The target was a probable RNA 2-phosphotransferase from Pirellulaceae, or possibly one domain of it. Its binding site combined a helical face, a short strand with the adjoining loop, and part of the N-terminal tail.

Target sequence: MIPLTNHPATEKPPVFRLGGMNKRLTRISKYLTFILRHAPQSIGLNLDADGFASVDELVSNANASGKSITVEQVHQVVAGHETPMFALSDDGQRIQAL

Starting nanobody (VHH): QVQLVESGGGSVQAGGSLRLSCAASGYTSGIIFIAWFRQAPGKGDERVAVIYIKSGSTNYADSVKGRFTISQDNAKNTVYLQMNSLKPEDTALYYCASLTRLRSGRYVANWGQGTQVTVSS

Residues are numbered sequentially along each chain, not by an antibody scheme. All structures, and all gains and losses in binding, were computed rather than measured. Each mutant was built from and compared with the incumbent, the best design up to that point.

## F33S + A109H

The first mutant, F33S + A109H, was predicted to impair binding severely. Both original residues, Phe33 in CDR1 and Ala109 in CDR3, had rested against target Phe16, and Phe33 also met target His75. Polar replacements may have weakened this packing, but no reliable complex emerged to show it.

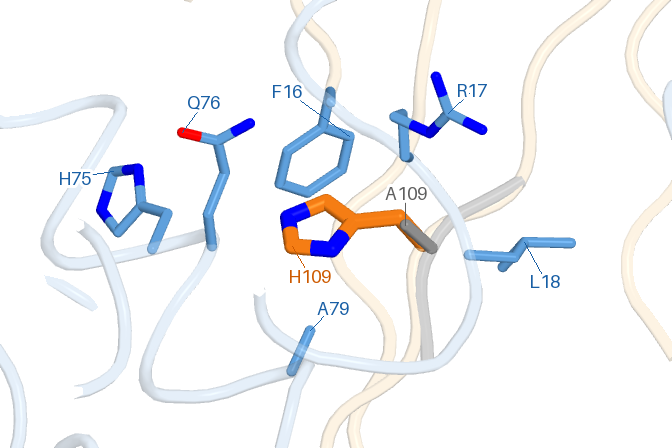
A109H is overlaid on the earlier pose near target Phe16 and His75, with the old side chain gray, the new one orange and target residues blue. Here and below, any dashes link polar atoms that lie close in one sampled model; the text follows the consensus of the predictions, so the two can differ.

## L99P + R101K

Predicted binding fell sharply with L99P + R101K in CDR3, and the binder could not be placed reliably. Leu99 had touched target Phe16, while Arg101 hydrogen-bonded to the backbone of target Leu88 and Ser89 and formed a salt bridge with Asp90. Lysine offers fewer hydrogen-bond donors and proline restricts the backbone, so either might have been responsible.

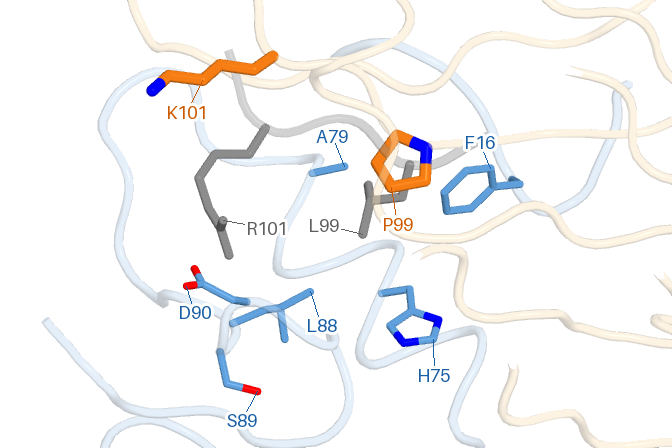
L99P and R101K are overlaid on the earlier pose beside target Phe16, Leu88, Ser89 and Asp90.

## Y52F + R106S + A109T

Y52F + R106S + A109T reduced predicted binding. In CDR2, Phe52 kept tyrosine's contact with target Gly92 but exchanged Gln93 for His75. In CDR3, Ser106 gained a hydrogen bond to the target Glu82 backbone, while Thr109 left target Phe16 and only grazed Ala79. The individual effects could not be separated.

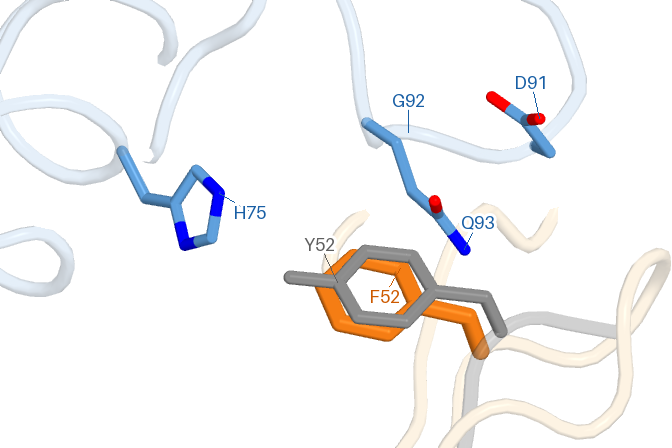
Y52F is shown with target His75, Gly92 and Gln93.

## L99F + V108I

The CDR3 pair L99F + V108I was predicted to improve binding. Phe99 extended leucine's contact with target Phe16 to His75, Val78, Ala79 and Leu88, and Ile108 settled against target Leu18, which valine had only brushed. Greater nonpolar burial probably helped, and this mutant became the incumbent.

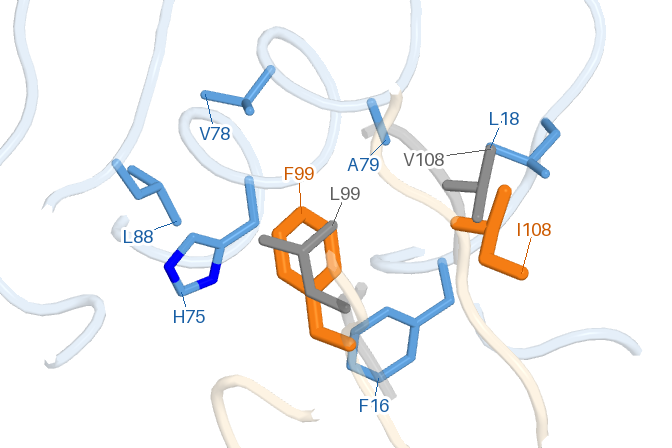
L99F and V108I are shown among target Phe16, Leu18, His75, Val78, Ala79 and Leu88.

## Y107V

Y107V alone greatly reduced predicted binding, leaving no dependable pose. CDR3 Tyr107 had lain against target Val78, Ala79, Ala87 and Leu88 and hydrogen-bonded to the Leu88 backbone. Valine presumably could neither cover that patch nor supply the polar link.

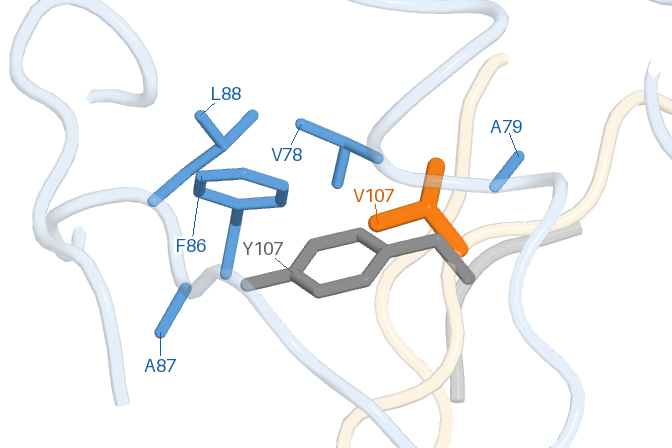
Y107V is overlaid on the earlier pose near target Val78, Ala79, Ala87 and Leu88.

## S55G + S57R + F99L

With S55G + S57R + F99L, predicted binding was improved. Both CDR2 serines had hydrogen-bonded to target Gln93. Gly55 gave up that bond, whereas the longer Arg57 kept it, packed against Gln93 and reached a salt bridge with target Asp56. The restored Leu99 only skimmed target Ala79 and Leu88. The new charge pair may have outweighed the lost packing, although it was never tested alone. All three mutations were carried forward.

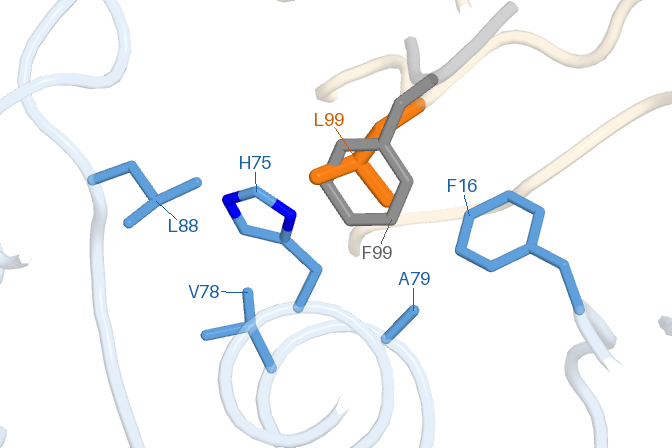
F99L is shown with target Phe16, His75, Ala79 and Leu88.

## F33Y + I108L

F33Y + I108L was predicted to impair binding substantially. Tyr33 hydrogen-bonded to target His75 and the Ile2 backbone but lost Phe16, and Leu108 made no lasting contact with the target. The pose also shifted, suggesting that the new hydrogen bonds came at the expense of the existing fit.

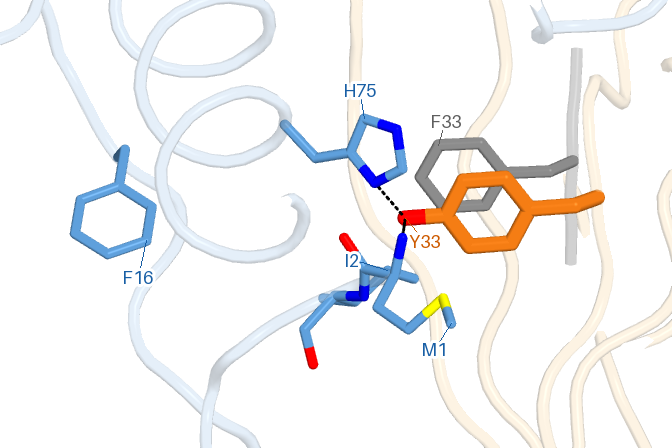
F33Y is shown near target Ile2, Phe16 and His75.

## F33Q + L99V + G105V

A large drop in predicted binding followed F33Q + L99V + G105V, and no credible complex was obtained. Glutamine removed the ring that met target Phe16 and His75. Leu99 and Gly105 had made only marginal contacts, but β-branched valines may have strained CDR3.

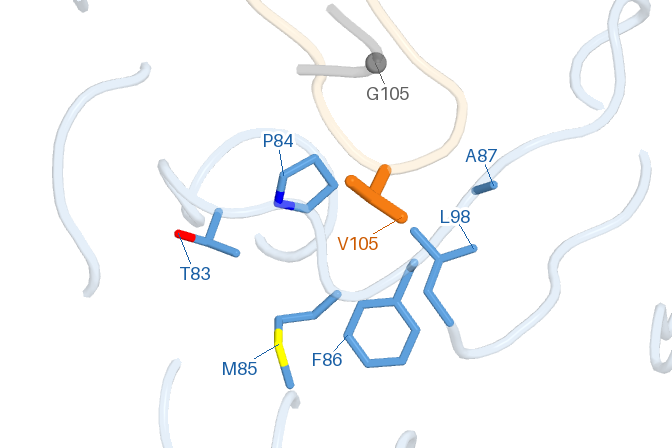
G105V is overlaid on the earlier pose beside target Pro84 and Phe86.

## R106S + Y107F + A109N

R106S + Y107F + A109N in CDR3 also reduced predicted binding severely, with no reliable pose. The original residues had touched target Glu82, the patch around Leu88, and Phe16, respectively. Phenylalanine lacks the hydroxyl that probably bonded to the target Leu88 backbone, though the other mutations may have contributed.

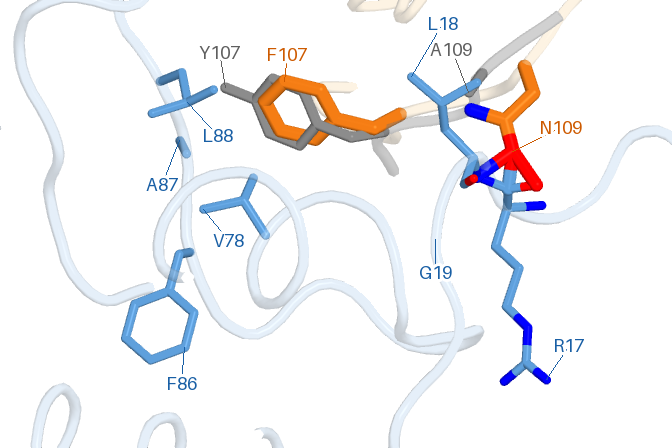
Y107F and A109N are shown with target Leu18, Val78, Ala87 and Leu88.

## R106V

Predicted binding was reduced by R106V. Arg106 had packed against target Glu82, whereas valine met Pro84, and framework Arg47 lost a hydrogen bond to target His75. A long, positive side chain probably suited the acidic neighbor better, although no salt bridge had been modelled there.

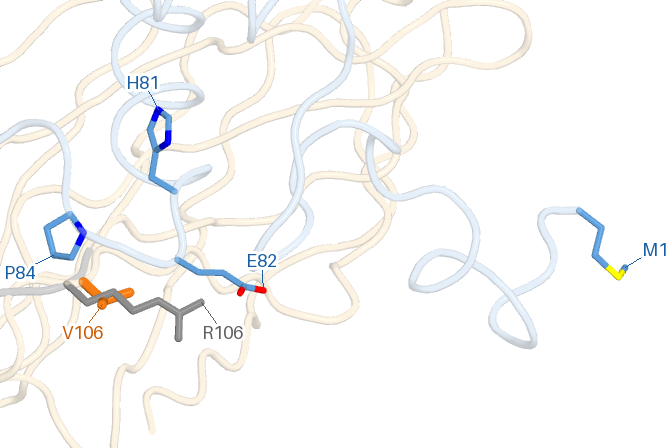
R106V is shown beside target Glu82 and Pro84.

## Y52W + K54A + Y107W

Y52W + K54A + Y107W was predicted to impair binding greatly, and the binder's placement became uncertain. Alanine removed the salt bridge from CDR2 Lys54 to target Asp90. The tryptophans may also have been too bulky for the spaces the tyrosines had occupied, by target His75 and Gly92 and by Leu88.

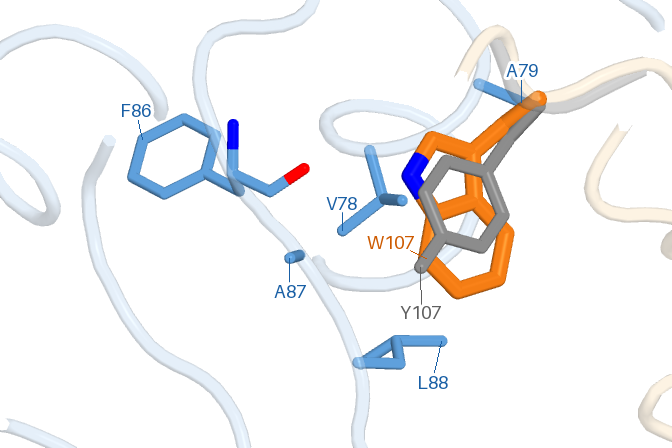
Y107W is overlaid on the earlier pose near target Val78, Ala87 and Leu88.

## Y52P

Y52P lowered predicted binding. Proline touched target Asp91 in place of His75 and Gly92, and nearby binder Lys54 lost its hold on target Asp90 and Asp91. The substitution therefore seemed to disturb CDR2 beyond its own position.

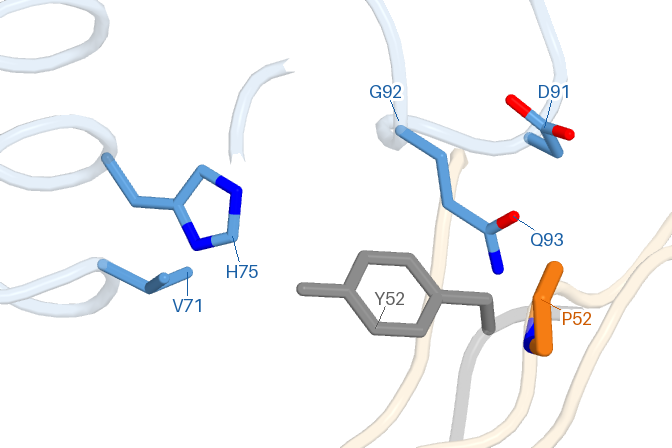
Y52P is shown with target His75, Asp91 and Gly92.

## A109F

A109F was predicted to improve binding greatly. Alanine had touched only target Phe16, but the ring also reached Val15, His75, Gln76 and Ala79, apparently filling a space between tail and helix. Binder Leu99 gained target His75, while Phe33 and Ile108 lost target Phe16 and Leu18, respectively. This mutant became the incumbent.

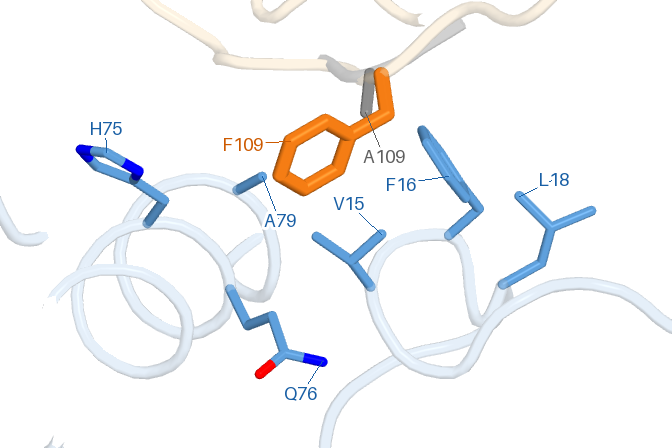
A109F is shown among target Val15, Phe16, His75, Gln76 and Ala79.

## K54I

With K54I, predicted binding was reduced. Isoleucine still lay against target Asp90 and Asp91 but could not form the salt bridge to Asp90. Charge, beyond simple contact, thus appeared to matter at this acidic loop.

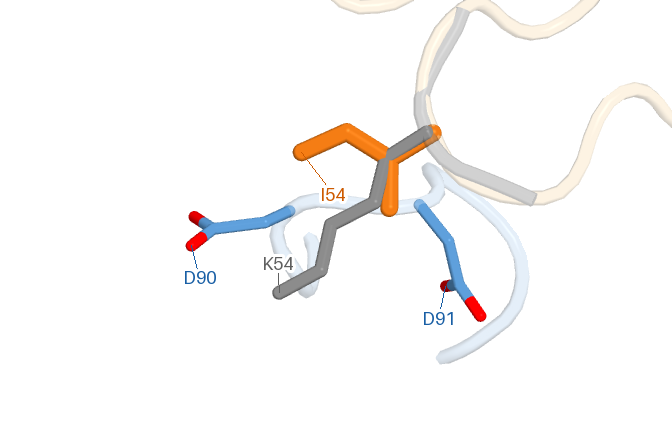
K54I is shown beside target Asp90 and Asp91.

## F109S

F109S was predicted to impair binding. Serine touched only target Leu18, giving up the ring's contacts across tail and helix, and binder Leu99 lost target His75. This supported the inference that position 109 benefited from nonpolar bulk.

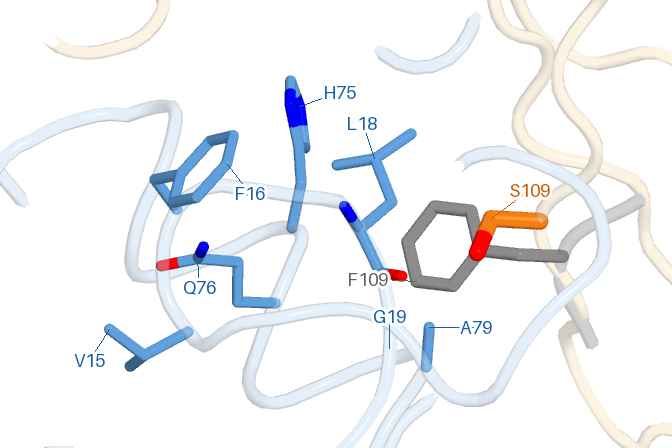
F109S is shown with target Phe16, Leu18, His75 and Ala79.

## Y52Q + A97K

Y52Q + A97K reduced predicted binding sharply and gave no trustworthy pose. Glutamine replaced the ring lying against target Gly92 and Gln93. Lysine put a long, charged chain where CDR3 Ala97 had fitted against target Phe16, plausibly crowding it.

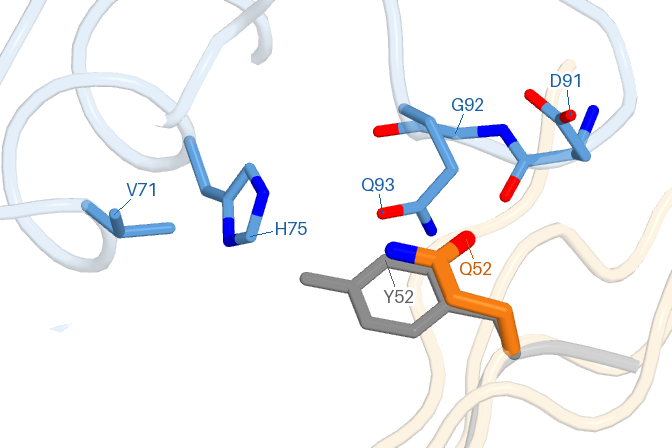
Y52Q is overlaid on the earlier pose near target His75, Gly92 and Gln93.

## The resulting design

The best design overall carried S55G + S57R + V108I + A109F, with position 99 back to leucine. Its interface was modelled with confidence, and its predicted binding was much improved over the start.

Final sequence: QVQLVESGGGSVQAGGSLRLSCAASGYTSGIIFIAWFRQAPGKGDERVAVIYIKGGRTNYADSVKGRFTISQDNAKNTVYLQMNSLKPEDTALYYCASLTRLRSGRYIFNWGQGTQVTVSS

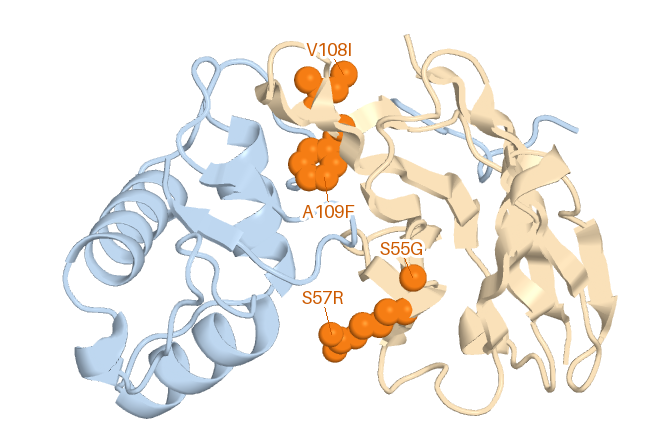
The final complex is shown with the target pale blue, the binder pale orange and side chains that differ from the start as orange spheres.

The predictions favored an aromatic core in CDR3, with Phe109 between target Phe16 and the His75 helix, and Tyr107 covering the patch around target Leu88 while bonding to its backbone. Around this core they favored positive side chains facing the target's acidic residues: Lys54 and Arg101 at Asp90, Arg106 by Glu82 and, less certainly, Arg57 at Asp56. Phe33, Tyr52 and a small residue at 97 were best retained, although the evidence at 33 and 97 came only from combined mutations. Position 99 accommodated leucine or phenylalanine. The predictions argued against shrinking binder residues 107 or 109, putting proline at 52, or replacing the charges at 54 and 106 with nonpolar side chains.